# Mutating a nanobody against a halobacterial Hsp20 protein

A lone arginine stands out in this binding site, where every other charged residue is acidic. It sits in a loop beside strands rich in valine, on an Hsp20/alpha crystallin family protein from Halobacteria. The binder is a nanobody of 113 residues.

Target sequence: MRVPKQLRDGHTDDAVVRQTEAEDGSVITVDFGSDAADMAVDVVDDRVLVVMDDRQFEFELPAGASEVTANNGILTISE

Starting nanobody: QVQLQESGGGLVQAGGSLRLSCAASGNTSSLKIMGWYRQAPGKEREFVAAILKFGPTYYADSVKGRFTISRDNAKNTVYLQMNSLKPEDTAVYYCASRSSGYWGQGTQVTVSS

Here is the predicted structure of the unmutated complex.
Amino acid sequence: MRVPKQLRDGHTDDAVVRQTEAEDGSVITVDFGSDAADMAVDVVDDRVLVVMDDRQFEFELPAGASEVTANNGILTISE
Amino acid sequence: QVQLQESGGGLVQAGGSLRLSCAASGNTSSLKIMGWYRQAPGKEREFVAAILKFGPTYYADSVKGRFTISRDNAKNTVYLQMNSLKPEDTAVYYCASRSSGYWGQGTQVTVSS
Repeated sequence: MRVPKQLRDGHTDDAVVRQTEAEDGSVITVDFGSDAADMAVDVVDDRVLVVMDDRQFEFELPAGASEVTANNGILTISE
Repeated sequence: QVQLQESGGGLVQAGGSLRLSCAASGNTSSLKIMGWYRQAPGKEREFVAAILKFGPTYYADSVKGRFTISRDNAKNTVYLQMNSLKPEDTAVYYCASRSSGYWGQGTQVTVSS
């Protein structure tokens, strides 16, 4: 599973992006910080939609991803 | 807590139009992504349209060009304008904030041939 370009460029300059490997597959986490604690995320037609209080963006759901969640300013994409 | 209430459903002839409304009440600041979904008898609920806080809209291929989702944030209301209606559009239509887990009770739309 590859980290989407939009998470590395422009929209995530002050965010921390990590990818970890586990037995069940890889996990991408993006920490947008405490200012994004109310972040909403949804998936529509293979697009991930992310909405915060002051900004929003979208990116294509990575190949192999099965779950996208948001909690306390952390976006998680899991296989 | 958020409550969502749909209205505007009814019976309409094929080729006609309806406008659905979804009034939101409660803690509406949590409603950043709003959508319309529909479920026909014997079928799975399916996505129709979504609108984000800052304006982009998304549509299922089956309704593109015929349906328009819009939002009035001052009124905490989301709309679905449905034009060129077909019998295949017959369903219960639900307003939802899927990311927040809030769903309306639904409004029936019936399109006769």

Numbering runs sequentially along each chain and follows no antibody scheme. All structures and outcomes here come from computer predictions of the interface, and none is measured.

At the start, the nanobody's CDR1 lies against target residues from D38 to D53, its CDR2 runs along the stretch from L49 to E58, and its CDR3 reaches D42. Each design is made from the current lead, initially the starting nanobody, and compared with it. Mutations always refer to the binder.

## K53I

Could K53I give the binder a tighter hold on the target? No, the predicted hold stays similar, and the lead is unchanged. In CDR2, K53 packs against target V51 and hydrogen-bonds to the backbone of target D53. Isoleucine loses that bond and only grazes V51. Meanwhile, binder R98 gains contacts with target D42 and V43, which may offset the loss.

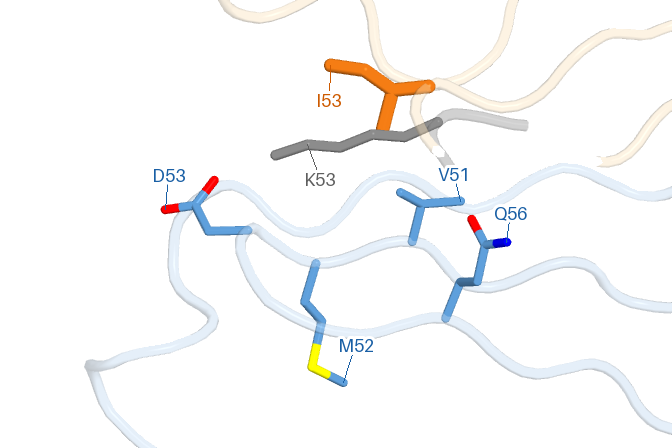
K53I beside target V51, M52, D53 and Q56, with the old side chain gray, the new one orange and the target's residues blue. Here and below, any dashes link polar atoms that lie close in one sampled model; the text counts only contacts that most of the models share.

## K53R

Should K53R go into the affinity-maturation round? It is optional, since predicted binding seems unaffected, and the lead keeps its lysine. Arginine trades the V51 packing and the backbone bond for a salt bridge with target D53. With isoleucine also tolerated, this position appears to need no particular charge.

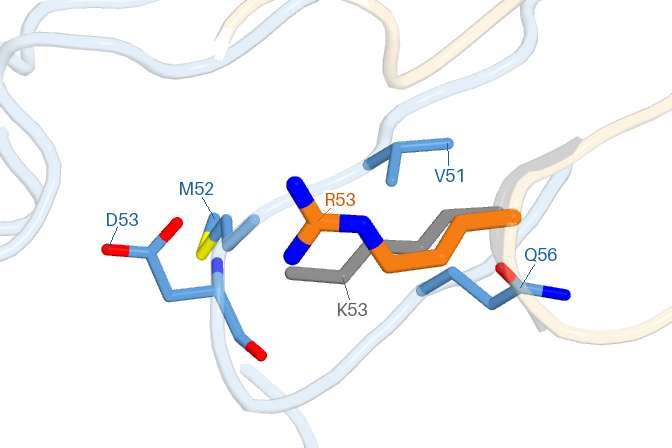
K53R near target V51, M52, D53 and Q56.

## K32V

True or false: with K32V, the binder no longer binds as well as the current lead. True, it is predicted to bind less well, so lysine stays. From CDR1, K32 packs against target D38, A40, V51, M52 and D53, hydrogen-bonds to the D38 backbone and forms a salt bridge with D53. The valine design has no reliable pose, but a short, uncharged side chain could hardly do all those jobs.

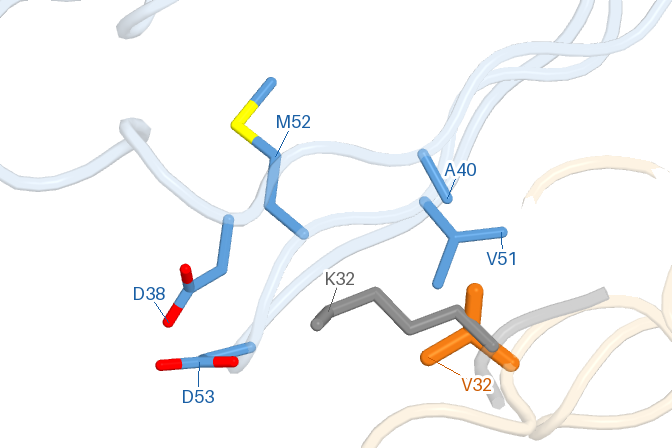
K32V among target D38, A40, V51, M52 and D53.

## A50E

Could A50E tighten the binder's hold? Yes, the predicted hold is much tighter, and this design becomes the current lead. A50, in CDR2, has no consistent contact with the target. Glutamate puts a negative charge near target D42, which would ordinarily repel it, and binder Y58 stops packing against target E58. These contacts do not explain the gain.

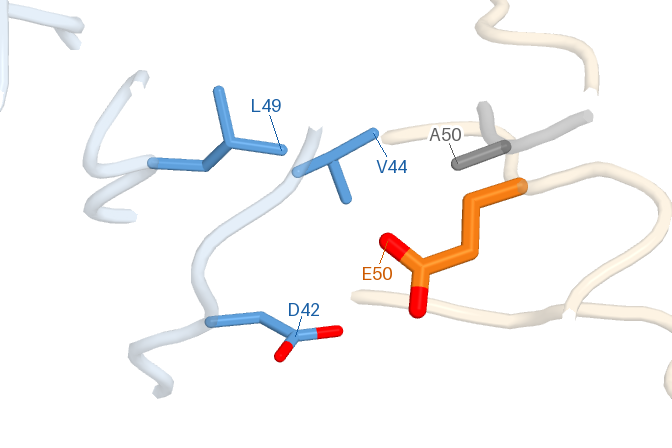
A50E near target D42, V44 and L49.

## S29N

Does S29N belong in affinity maturation? It is optional, as computed binding hardly moves, and it is not carried forward. Serine and asparagine at this CDR1 position both just brush target D53. Exchanging small polar residues at the rim probably leaves the interface much as it was.

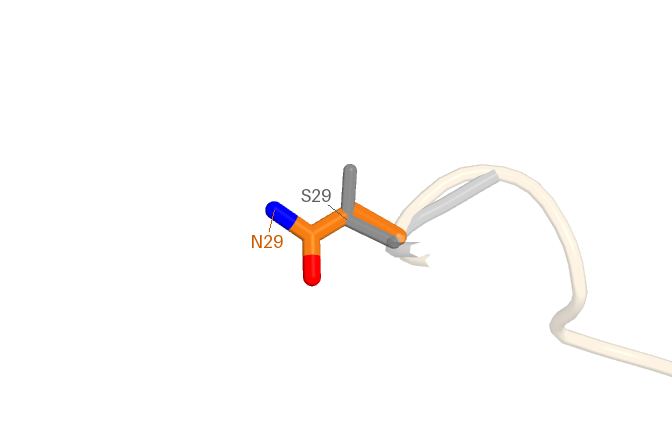
S29N, with no target residue near enough to draw.

## S100T

True or false: S100T leaves the binder weaker than the current lead. True, predicted binding falls, and serine stays. Neither residue at this CDR3 position makes lasting contact with the target, and neighboring binder S99 even gains packing against target A40. Threonine's branching might alter the loop's shape, but the contacts offer no explanation.

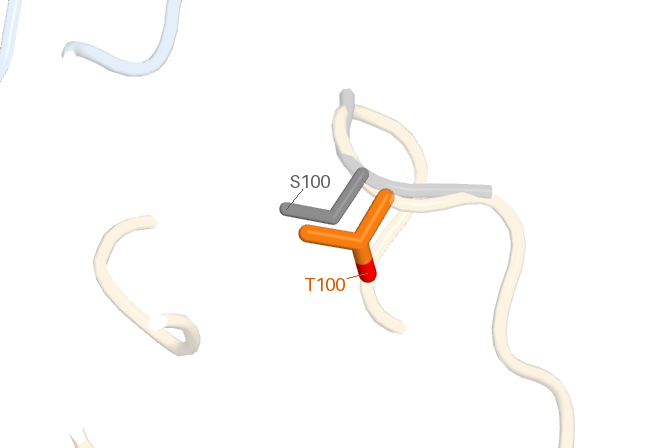
S100T, with no target residue close enough to show.

## F54H

Could F54H strengthen the grip on the target? No, the modelled grip stays similar, and the lead keeps phenylalanine. F54, in CDR2, lies against target D53, D54, R55 and Q56, and its backbone hydrogen-bonds to Q56. Histidine keeps all of this except the D53 packing, and adds hydrogen bonds to the backbones of target M52 and D53.

Elsewhere, binder K53 gains a salt bridge with target D53, while binder Y58 and R98 pack against target E58 and D42, respectively. A polar ring seems to suit this loop about as well as a nonpolar one.

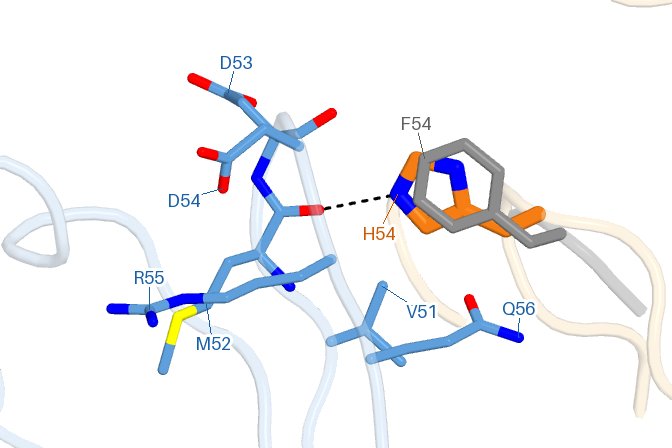
F54H against the target stretch from V51 to Q56.

## P56G

Should P56G join the affinity-maturation round? Yes, it is predicted to boost binding, and it joins A50E in the current lead. P56, in CDR2, only skims target Q56, and glycine makes no stable contact of its own. Binder R98 gains packing against target D42, though that also occurs in designs that bring no improvement. Replacing rigid proline with flexible glycine may let CDR2 settle more comfortably.

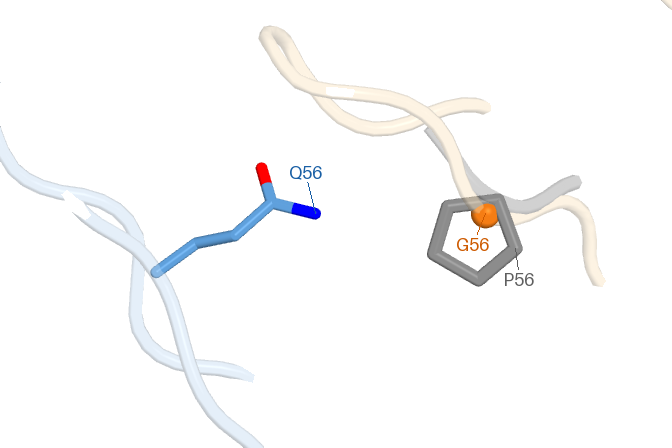
P56G next to target Q56.

## K32M

True or false: with K32M, the binder falls short of the current lead. True, it is expected to bind less well, and lysine is retained. In the current lead, K32 forms salt bridges with both D38 and D53 of the target. Methionine packs against the same residues but loses both bridges and the bond to the D38 backbone. Binder R98 also loses its packing against target D42. Length alone seems insufficient here without a positive tip.

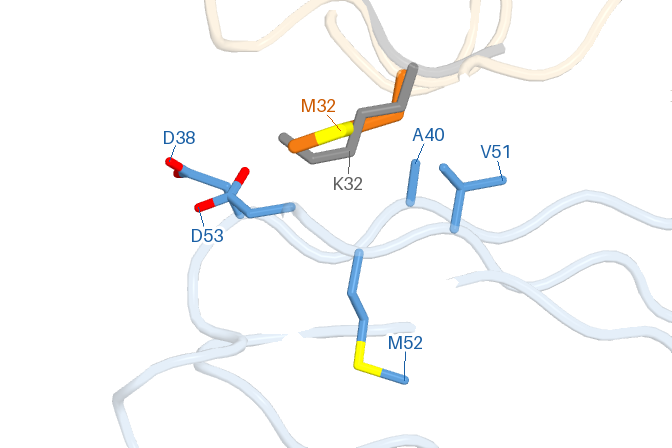
K32M among target D38, A40, V51, M52 and D53.

## L52R

Could L52R give the binder a firmer hold? No, the predicted hold is much looser, so leucine stays. L52, in CDR2, rests on target L49, V51 and Q56. With arginine, the complex cannot be modelled with confidence. A long, charged side chain is probably a poor match for this largely hydrophobic patch, however acidic its surroundings.

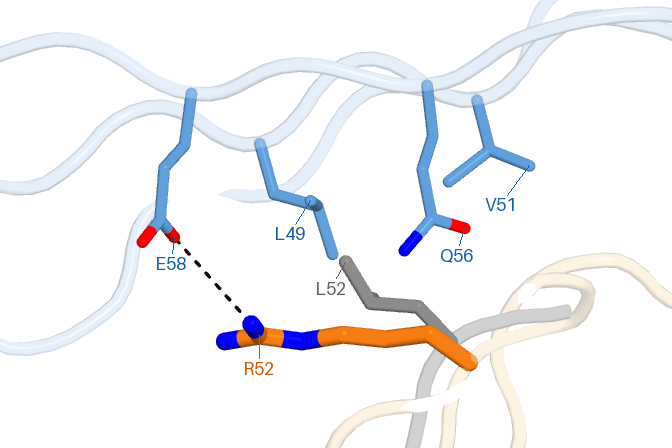
L52R near target L49, V51, Q56 and E58.

## Y59A

Is Y59A one for the affinity-maturation round? It is optional, with predicted binding about level, and the lead stands. Y59, in CDR2, makes only glancing contact with target D45, and alanine has no regular contact at all. The large ring appears to contribute little to this interface.

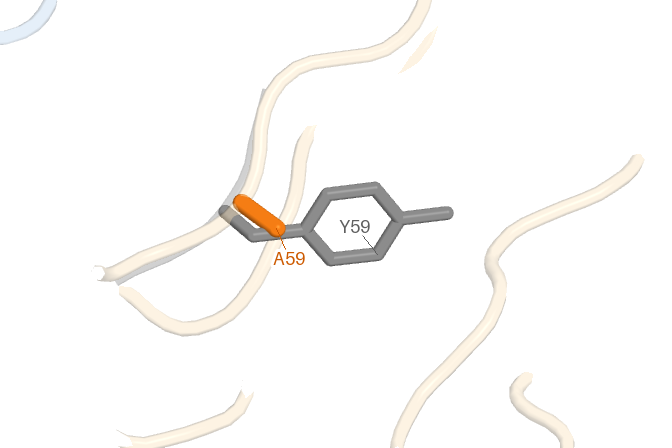
Y59A, with no target residue within drawing range.

## K32V on the A50E and P56G background

True or false: in this background, K32V makes the binder bind less well than the current lead. True, and the predicted loss is large, so K32 remains. Once again, valine yields no trustworthy pose. Methionine at least preserves the packing around target A40, V51 and M52, which suggests that both reach and charge matter between target D38 and D53.

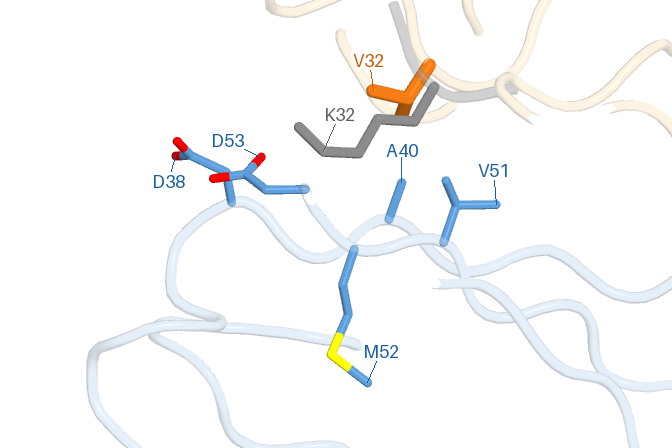
K32V beside target D38, A40, V51, M52 and D53.

## R98S

Could R98S help the binder hold on more tightly? No, the computed hold is looser, and arginine is kept. From CDR3, R98 packs against target D42 and forms a salt bridge with it. Serine is short and neutral, and scarcely reaches that aspartate. Losing the charge pair is the likely cost.

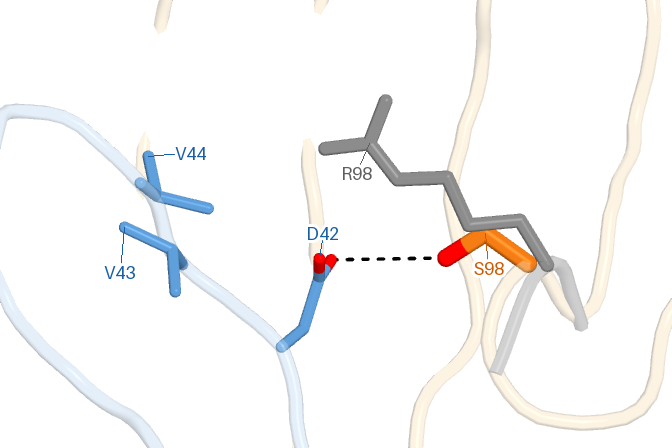
R98S near target D42, V43 and V44.

## L52F

Should L52F be taken into affinity maturation? No, it is predicted to undermine binding severely, and it is left out. Leucine fits against target L49, V51 and Q56, whereas the phenylalanine design finds no dependable pose. Being hydrophobic is apparently not enough. Phenylalanine and arginine are both larger than leucine, so limited room could account for both results.

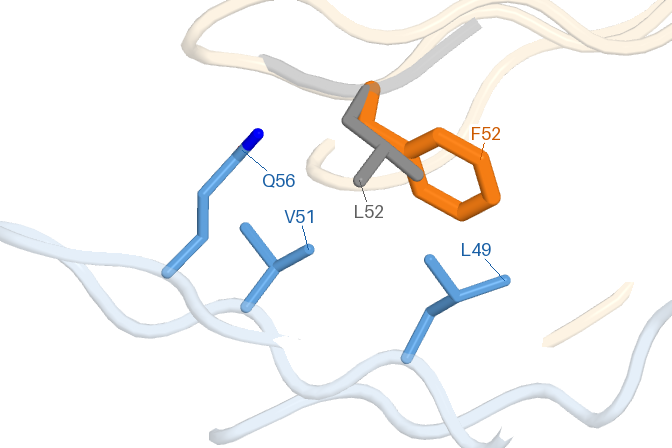
L52F near target L49, V51 and Q56.

## Y59T

True or false: Y59T costs the binder some of the current lead's affinity. False, it is predicted to bind about as well, and the lead is unchanged. Threonine gives up tyrosine's faint contact with target D45, while neighboring binder Y58 gains packing against target R47. As with alanine, losing the ring seems to matter little.

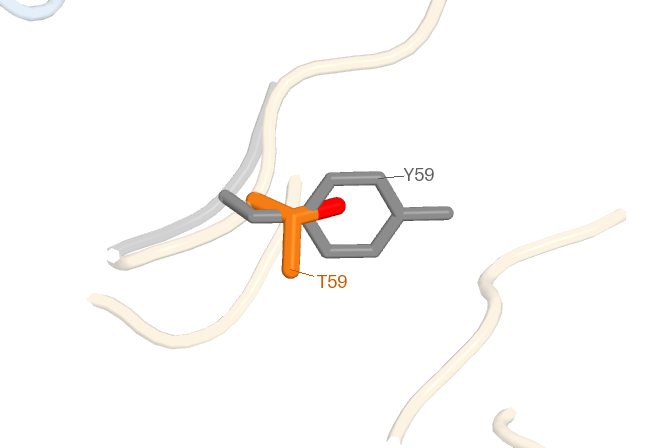
Y59T, with no target residue near enough to appear.

## F54I

Could F54I secure a tighter hold on the target? No, the modelled hold loosens, so phenylalanine stays. Isoleucine keeps the packing against target D54, R55 and Q56 and the backbone bond to Q56, but loses contact with target D53. Binder L52 also comes away from target L49, and binder K53 swaps its bond to the target D53 backbone for a salt bridge. Since histidine is tolerated, a flat ring may fit this loop better than a branched chain.

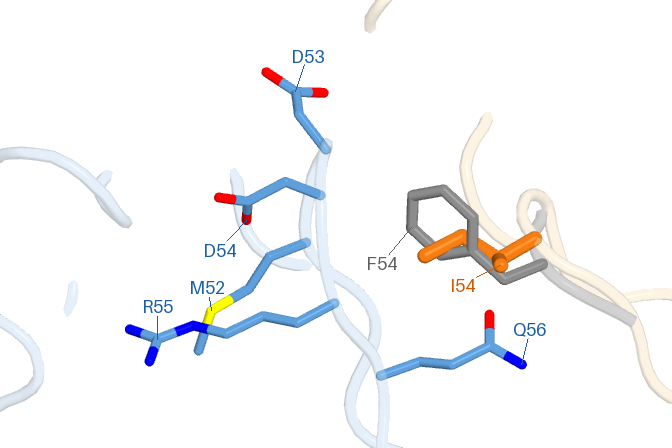
F54I against target M52, D53, D54, R55 and Q56.

## R98Y

Should R98Y enter the affinity-maturation round? No, it is expected to weaken binding greatly, and R98 stays. Tyrosine still packs against target D42, but offers a hydrogen bond in place of the salt bridge. New packing of binder Y58 on target V44 and binder S99 on target A40 does not compensate. Both replacements for R98 remove its charge, and tyrosine's rigid bulk may add a further penalty.

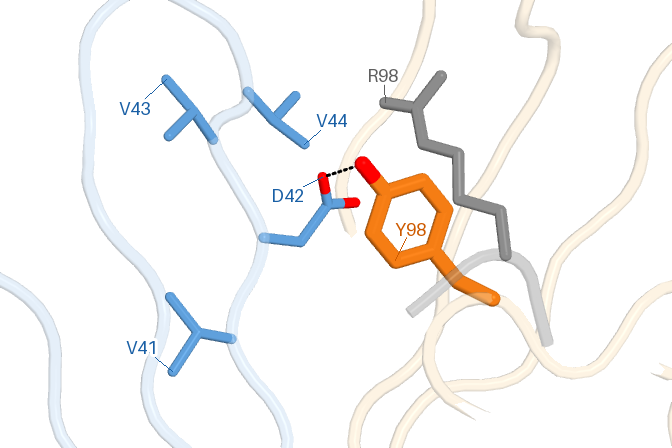
R98Y beside target V41, D42, V43 and V44.

## E50N

True or false: with E50N, the binder no longer matches the current lead. True, predicted binding is weaker, and glutamate is kept. Asparagine removes the like charge near target D42 and lightly touches D42, V44 and L49. Binder S99 gains packing against target A40, while binder R98 loses its packing against D42. Relieving the apparent repulsion brings no net benefit.

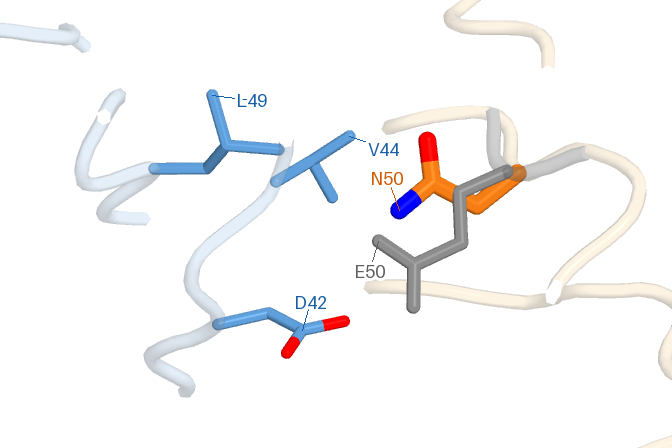
E50N near target D42, V44 and L49.

## E50A

Could E50A, restoring the original residue, tighten the hold? No, the predicted hold is looser, so E50 remains. Alanine again has no persistent target contact, although binder I33 gains packing against target L49 and binder K53 against target V51. Glutamate thus outperforms alanine with either proline or glycine at binder position 56. It might help position a nearby side chain such as R98, but the contacts do not establish why it is favored.

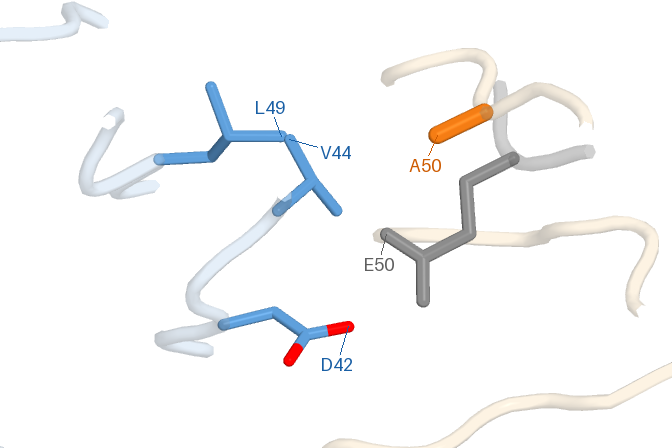
E50A near target D42, V44 and L49.

## The best design and what the target wants

The best design carries A50E and P56G. It is predicted to bind far better than the starting nanobody, with moderate confidence in the modelled interface.

Final nanobody: QVQLQESGGGLVQAGGSLRLSCAASGNTSSLKIMGWYRQAPGKEREFVAEILKFGGTYYADSVKGRFTISRDNAKNTVYLQMNSLKPEDTAVYYCASRSSGYWGQGTQVTVSS

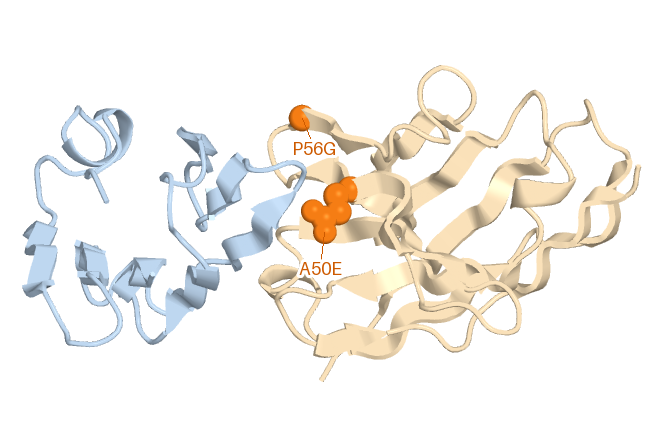
The whole final complex, with the target pale blue, the binder pale orange and the side chains that differ from the start shown as orange spheres.

The predictions favor long, positive side chains at two binder positions: K32, between target D38 and D53, and R98, against target D42. Between these charge pairs they favor L52, fitted onto target L49 and V51. At binder position 54 they favor a ring, phenylalanine or histidine, against the target's D53 to Q56 stretch. They also prefer glycine to proline at binder position 56, and glutamate at 50 despite its closeness to target D42.

Other contacts support the modelled interface but are not tested by mutation. Binder I33 packs against target A40, V41 and V51, and framework F47 against target V44. The backbone of binder G55 hydrogen-bonds to target Q56, while binder Y58 packs against target L49 and hydrogen-bonds to target E58.

Binder positions 29, 53 and 59 tolerate the substitutions tried. The predictions argue against neutral residues at 32, 50 and 98, larger side chains at 52, isoleucine at 54 and threonine at 100.